Client: My target is a halobacterial output domain-containing protein from Haloarcula, possibly just one domain of it: MSGTEDGGEVVDSVTEPYESITEVLVRAVSTASDCDPIDLPPLAETVDADVLEALFPAPDSDLTVSFEFAGMDIVLQSPATVYVQRVSLPE

My starting binder is an antibody Fv, numbered sequentially along each chain: VH: EVQLQQSGAELARPGASVKLSCKASGYTSTELIIQWVKQRPGQGLEWIGAILLSFSSTRYIQNFKGKATLTADKSSSTAYMQLSSLASEDSAVYYCAREYFSGYSRAFDYWGQGTSVTVSS VL: DIVMTQSPASLSMAIGEKVTIRCITSTDVDRDINWYQQKPGEPPKLLISETSKLAPGVPSRFSSSGYGTDFVFTIENMLSEDVADYYCLQSGFSQWTFGGGTKLEIK

Here is the predicted structure of the unmutated complex.
Amino acid sequence: MSGTEDGGEVVDSVTEPYESITEVLVRAVSTASDCDPIDLPPLAETVDADVLEALFPAPDSDLTVSFEFAGMDIVLQSPATVYVQRVSLPE
Amino acid sequence: EVQLQQSGAELARPGASVKLSCKASGYTSTELIIQWVKQRPGQGLEWIGAILLSFSSTRYIQNFKGKATLTADKSSSTAYMQLSSLASEDSAVYYCAREYFSGYSRAFDYWGQGTSVTVSS
Amino acid sequence: DIVMTQSPASLSMAIGEKVTIRCITSTDVDRDINWYQQKPGEPPKLLISETSKLAPGVPSRFSSSGYGTDFVFTIENMLSEDVADYYCLQSGFSQWTFGGGTKLEIK
């Protein structure tokens, strides 16, 4: 994965019925890192994607999930918003 | 259990195109990556490329750029490979396989049954 | 592109003997070598990933070791069901490369 110094902040949300939280997450990270989705490490090696899919969308909950993925800080916020930010310290 | 079902055998003339399919069942993850592999009769395995279905994000080996075009329909968990400008050297069995990822190592753990493509005049 | 040199191209062994297949890469792939078995008319089957991790259901008589550019695949006590073609695959880069294959037969 190249361009880690060039990572940015991205906010994205589930907006279509065929989208899932993990798809929006991968898209947001792909955008923030300027890295094609196929070249990202698999999300499943960082977090249980089935659990995320079961929890989100969470329209009637106040739910927040946070973790690091692909060199980025990830925050998932109910109902189904993804925040991606570059890790502030050198890895 | 993941199963990969490939489309039936193809008979084509030189210069034509064929479109092969690979349908995944028993798998619901958005991280499905399908790999495509060529095997000519009596010869070894040759990697063609890969597609991450959810995004139609693709990767090809240089030799197959322009020959193979990978697409996907994520709603049906189906990957497609179109082979264009067919020639005799394209006669082969084409496999699809699922990428398995563990500890930053990648492997192909589930394979389709293969689709035979025969190019004859 | 990464060149994979797999040797030998063919091998005849008696039942009970040790089978050794070597895979040499043109560049350092760390431990990112997989091994596949393919029987006639069947798709390839994963035996070993990440150099030494046996896939589920694969007997312990199969093993592999190596690092960097030199990798060895071993079958202890060959059985008749081990007659197949064997392939190494490097997965350390975004373009995957198979070795040329080894045809294993019974002597």

Where do they meet?

Consultant: Mainly at target residues E23, V26 and R27, at P37 to D39, and at P42 to E45, a mostly helical surface. The heavy chain's CDR loops cover it, and heavy K74 in the framework adds a salt bridge to target E23. Every structure and outcome here is computed, and none is measured. I call binder residues heavy or light; the rest are the target's. Each step builds on the template, the best design so far.

Client: Is the heavy L52V variant a stronger binder than the template, or a weaker one?

Consultant: A far weaker one, by prediction. Heavy L52 in CDR-H2 rests against target P37 and I38. Valine is also hydrophobic, but shorter, and may not reach them. The variant has no reliable pose to confirm that.

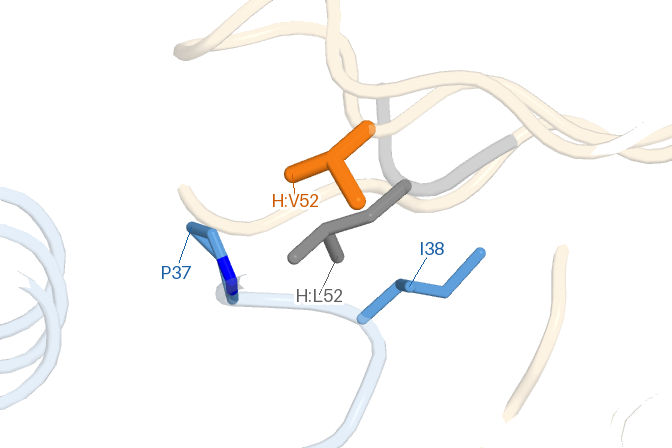
Heavy L52V, with the old side chain gray, the new one orange, and target P37 and I38 blue. These views use one predicted model apiece and draw its polar contacts as dashes; the text follows the consensus of the predictions, so the two can differ.

Client: Does heavy R59Y enhance binding?

Consultant: No, it sharply reduces predicted binding. Heavy R59 in CDR-H2 forms a salt bridge with target D39. Tyrosine removes the charge and adds a rigid ring, but the modelled complex is too uncertain to show which matters.

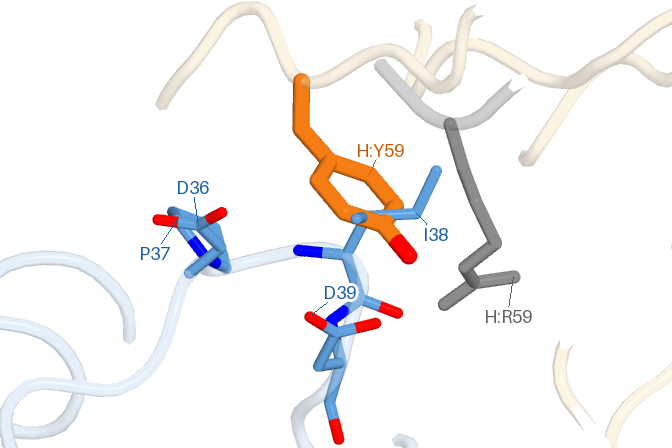
Heavy R59Y overlaid on the earlier pose, with target D36, P37, I38 and D39.

Client: What does heavy R59N do to binding?

Consultant: Nothing notable; predicted binding holds steady, and the template stays. Asparagine trades the salt bridge for contact with target I38, which heavy I33 stops touching. The charge therefore looks dispensable, and tyrosine's problem is more likely its bulky ring.

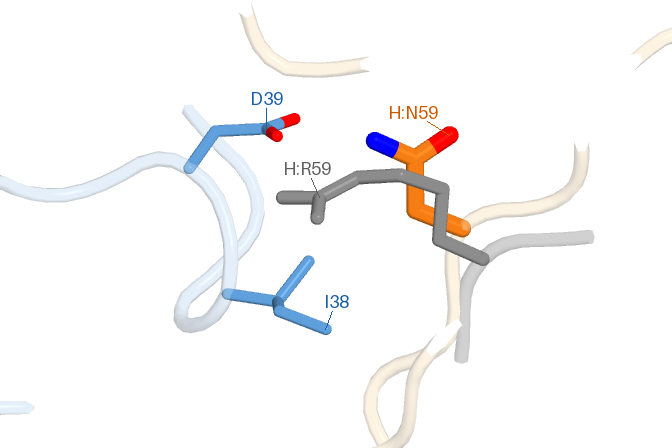
Heavy R59N with target I38 and D39.

Client: Does heavy S57G make a stronger binder or a weaker one?

Consultant: A much weaker one, as modelled. Heavy S57 in CDR-H2 nestles against target P37 and I38 and hydrogen-bonds to the I38 backbone. With glycine, no dependable pose emerges. Losing the hydroxyl probably removes an anchor, and the loop may also loosen.

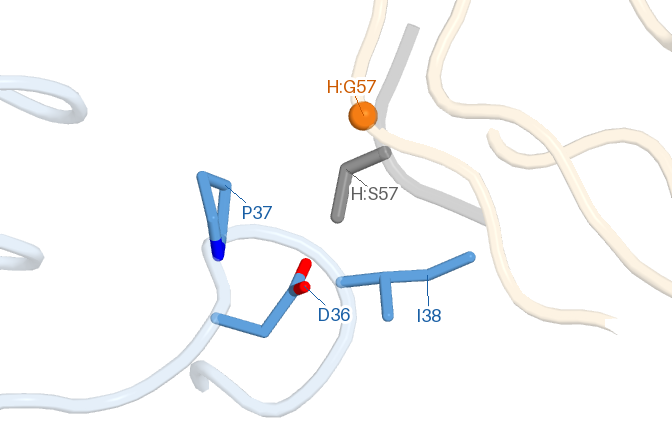
Heavy S57G with target D36, P37 and I38.

Client: Do heavy L52P, S57K and F101T together improve binding?

Consultant: No, predicted binding falls steeply. The first two swaps alter the residues holding target P37 and I38, and the third removes a CDR-H3 ring lying against target P42 and E45. The new contacts are uncertain, and no single swap can be blamed.

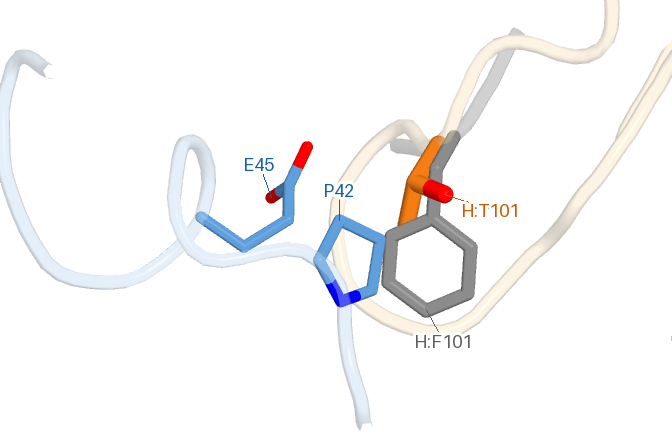
Heavy F101T overlaid on the earlier pose, with target P42 and E45.

Client: What is the effect of heavy F55I?

Consultant: It weakens predicted binding. Heavy F55 in CDR-H2 spans target E23, V26, R27 and P37, whereas isoleucine reaches only E23 and P37. Heavy L52 also loses target I38, although heavy R106 gains a hydrogen bond to the target's L40 backbone. The broad ring seems to cover this patch better.

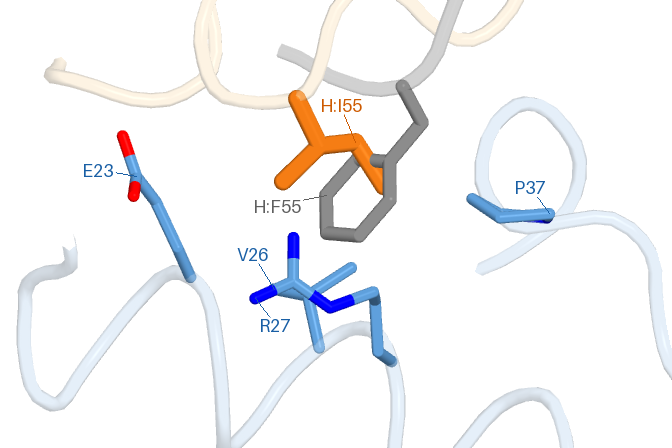
Heavy F55I with target E23, V26, R27 and P37.

Client: Which describes heavy S57W, stronger or weaker?

Consultant: Far weaker, the predictions say, with no trustworthy pose. Tryptophan probably cannot fit where serine tucks against target P37 and I38, or reproduce its hydrogen bond to the backbone.

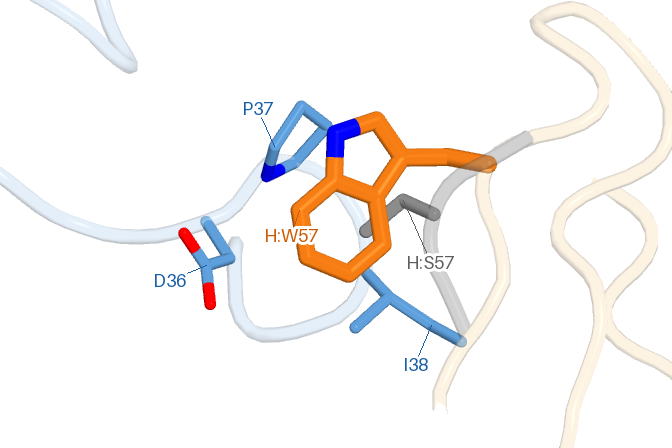
Heavy S57W with target D36, P37 and I38.

Client: Does heavy L52E enhance binding?

Consultant: No, it greatly reduces computed binding, and the variant cannot be placed with confidence. Leucine suits the nonpolar side chains of target P37 and I38, whereas burying a carboxylate against them is likely to be costly.

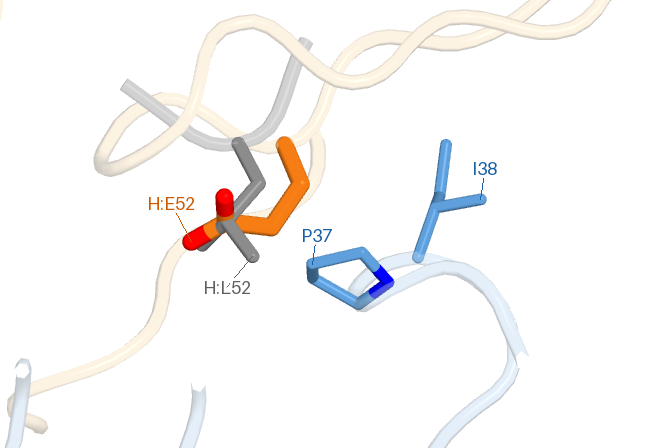
Heavy L52E with target P37 and I38.

Client: What does heavy F55E do?

Consultant: It is expected to weaken binding. The ring covering target E23, V26, R27 and P37 gives way to an acid that E23 may repel. That is an inference, since the new pose is unresolved. The template is still the starting design.

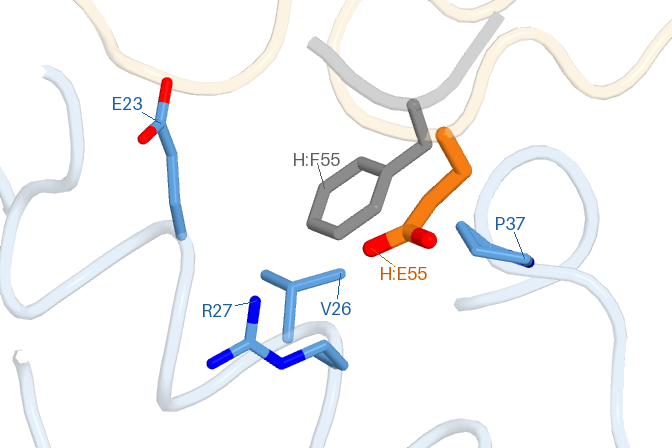
Heavy F55E overlaid on the earlier pose, with target E23, V26, R27 and P37.

Client: Is the heavy S54N variant stronger or weaker than the template?

Consultant: Stronger in the predictions, and it becomes the template. Heavy S54 in CDR-H2 only grazes target E23, while the longer asparagine hydrogen-bonds to it. Heavy K74 also gains a hydrogen bond to the target's Y18 backbone. These gains apparently outweigh heavy I33 losing target I38 and heavy F55 losing target R27.

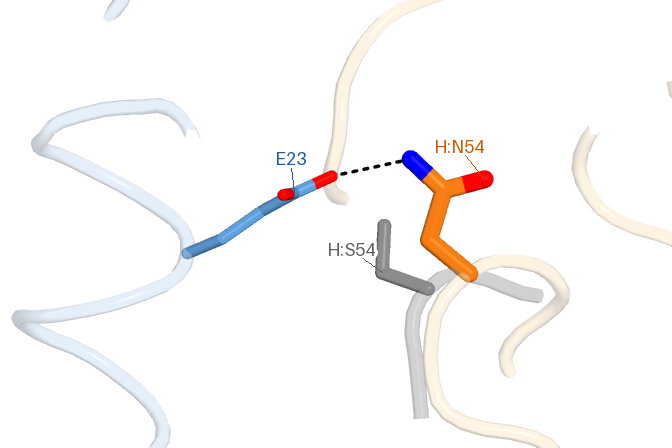
Heavy S54N with target E23.

Client: Does combining heavy E31D, light F93S and light S94R enhance binding?

Consultant: Yes, it enhances predicted binding, and all three join the template. In CDR-H1, heavy D31 keeps the glutamate's contacts, touching target P42 and L43 and hydrogen-bonding to the backbone of L43 and A44. In CDR-L3, light 93 has no persistent target contact before or after. Light S94 has none either, but light R94 hydrogen-bonds to the target's D39 backbone. Heavy T30 now meets target T22, and heavy F55 recovers target R27. The credit cannot be assigned to any one swap.

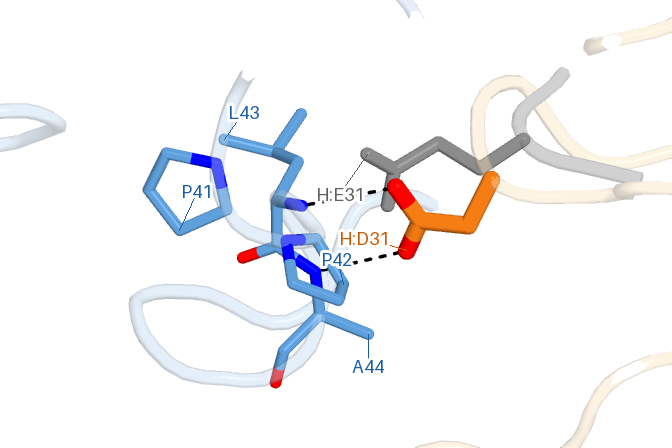
Heavy E31D with target P41, P42, L43 and A44.

Client: What does heavy T30I do to binding?

Consultant: It strengthens modelled binding and is carried forward. Heavy T30 in CDR-H1 touches target T22 and E23; isoleucine keeps both and also reaches target L43. That hydrophobic contact plausibly explains the gain, even though the hydrogen bonds from heavy N54 to target E23 and from heavy K74 to target Y18 disappear.

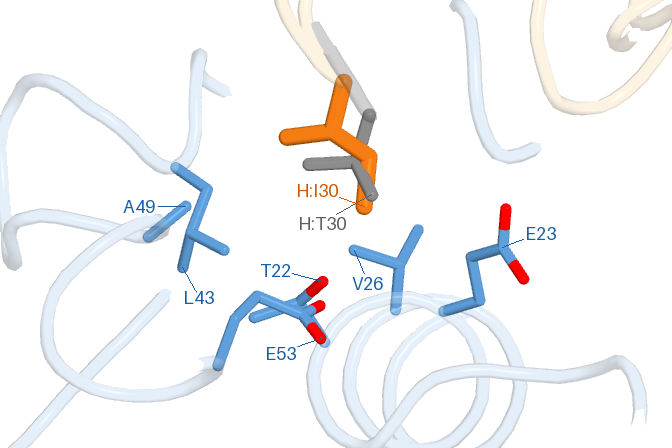
Heavy T30I with target T22, E23, V26, L43, A49 and E53.

Client: On this template, is heavy L52P alone stronger or weaker?

Consultant: Much weaker, as computed. Proline keeps target I38 but loses P37. Heavy S57 loses both its packing and its hydrogen bond with I38, and heavy I30 loses target E23. New contacts, from heavy S57, F101 and R106 to target D36, P41 and D39 respectively, do not compensate. Proline's constrained backbone may distort CDR-H2.

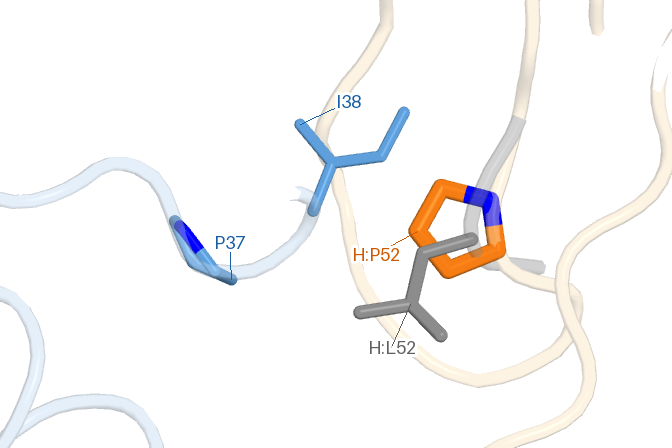
Heavy L52P with target P37 and I38.

Client: Does heavy D31V improve binding?

Consultant: No, predicted binding drops sharply, leaving no convincing pose. Aspartate, like glutamate, can accept hydrogen bonds from the backbone of target L43 and A44, at the start of a helix. Valine's side chain cannot, which probably explains the loss.

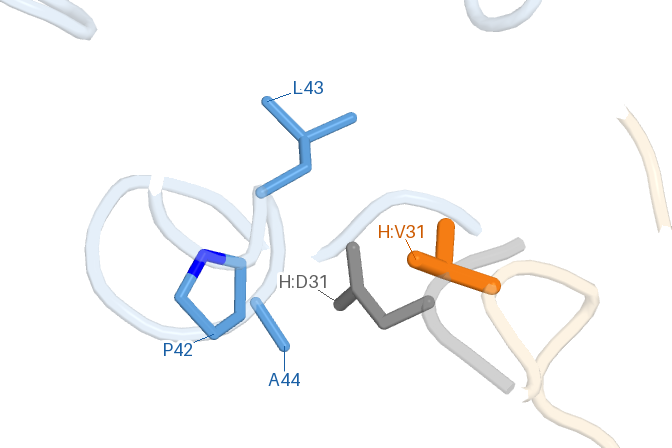
Heavy D31V overlaid on the earlier pose, with target P42, L43 and A44.

Client: How does heavy S57N affect binding?

Consultant: It weakens binding in the model. Asparagine touches target D36 and P37 and hydrogen-bonds to D36, but gives up serine's hold on I38. Heavy I30 also loses target L43, and heavy F55 loses target P37. Even a modestly larger polar side chain seems to shift the fit.

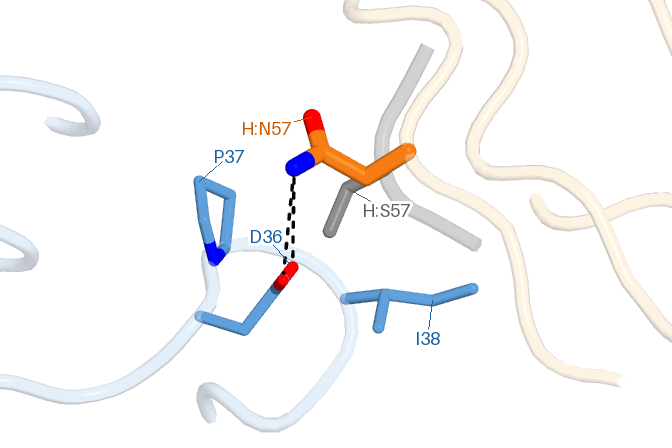
Heavy S57N with target D36, P37 and I38.

Client: Do heavy I33R, L52V and F101Y together give a stronger binder or a weaker one?

Consultant: A far weaker one, by prediction. In CDR-H1, where heavy I33 leans on target I38, arginine touches P42 and hydrogen-bonds to the backbone of P37, I38 and L40. Heavy V52 keeps target I38 but loses P37, heavy Y101 retains target P42 and E45, and heavy I30 loses target L43. Heavy L52V is a suspect, given its earlier result alone, but this step cannot separate the swaps.

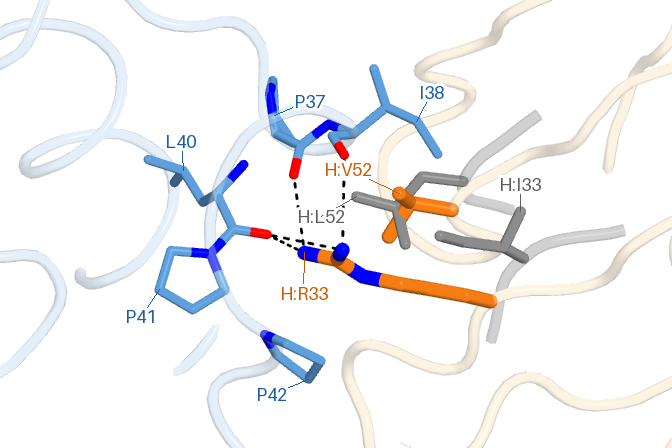
Heavy I33R and L52V with target P37, I38, L40, P41 and P42.

Client: Which design is best overall?

Consultant: The one carrying heavy T30I, E31D and S54N with light F93S and S94R. It is predicted to bind far better than the starting design, and its interface is modelled with confidence: VH: EVQLQQSGAELARPGASVKLSCKASGYTSIDLIIQWVKQRPGQGLEWIGAILLNFSSTRYIQNFKGKATLTADKSSSTAYMQLSSLASEDSAVYYCAREYFSGYSRAFDYWGQGTSVTVSS VL: DIVMTQSPASLSMAIGEKVTIRCITSTDVDRDINWYQQKPGEPPKLLISETSKLAPGVPSRFSSSGYGTDFVFTIENMLSEDVADYYCLQSGSRQWTFGGGTKLEIK

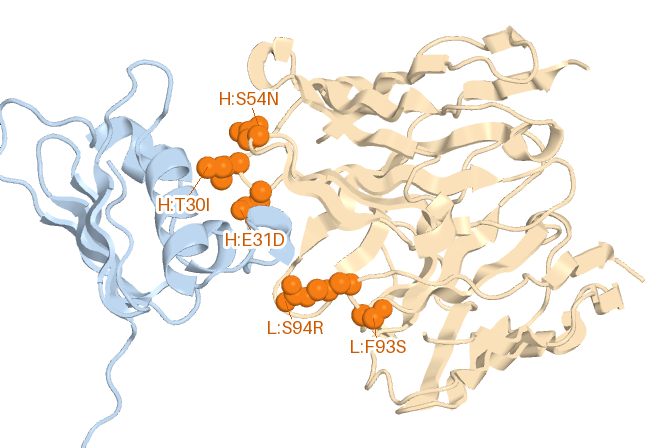
The whole final complex, with the target pale blue, the binder pale orange, and side chains that differ from the start as orange spheres.

Client: So what does this target want from a binder?

Consultant: The predictions favor a close fit of CDR-H2 around target P37 and I38, with leucine at heavy 52 for hydrophobic packing and a small serine at heavy 57 to hydrogen-bond to the backbone. Beside them, they favor phenylalanine at heavy 55, spreading across target E23, V26, R27 and P37.

In CDR-H1, they favor isoleucine at heavy 30, reaching target L43, and an acid at heavy 31, facing the backbone of target L43 and A44. Heavy I33 on target I38, heavy F101 on target P42 and E45, and heavy K74 paired with target E23 also line the interface, though none is tested alone.

Heavy 59 accepts arginine or asparagine, so its salt bridge seems optional. Asparagine is favored over serine at heavy 54, but neither its hydrogen bond nor that of light R94 persists in the final model.

The swaps to avoid, on these predictions, are valine, glutamate or proline at heavy 52; glycine or larger side chains at heavy 57; loss of the ring at heavy 55; valine at heavy 31; and tyrosine at heavy 59. Extra hydrogen bonds do not rescue the variants here that loosen the packing on target P37 and I38.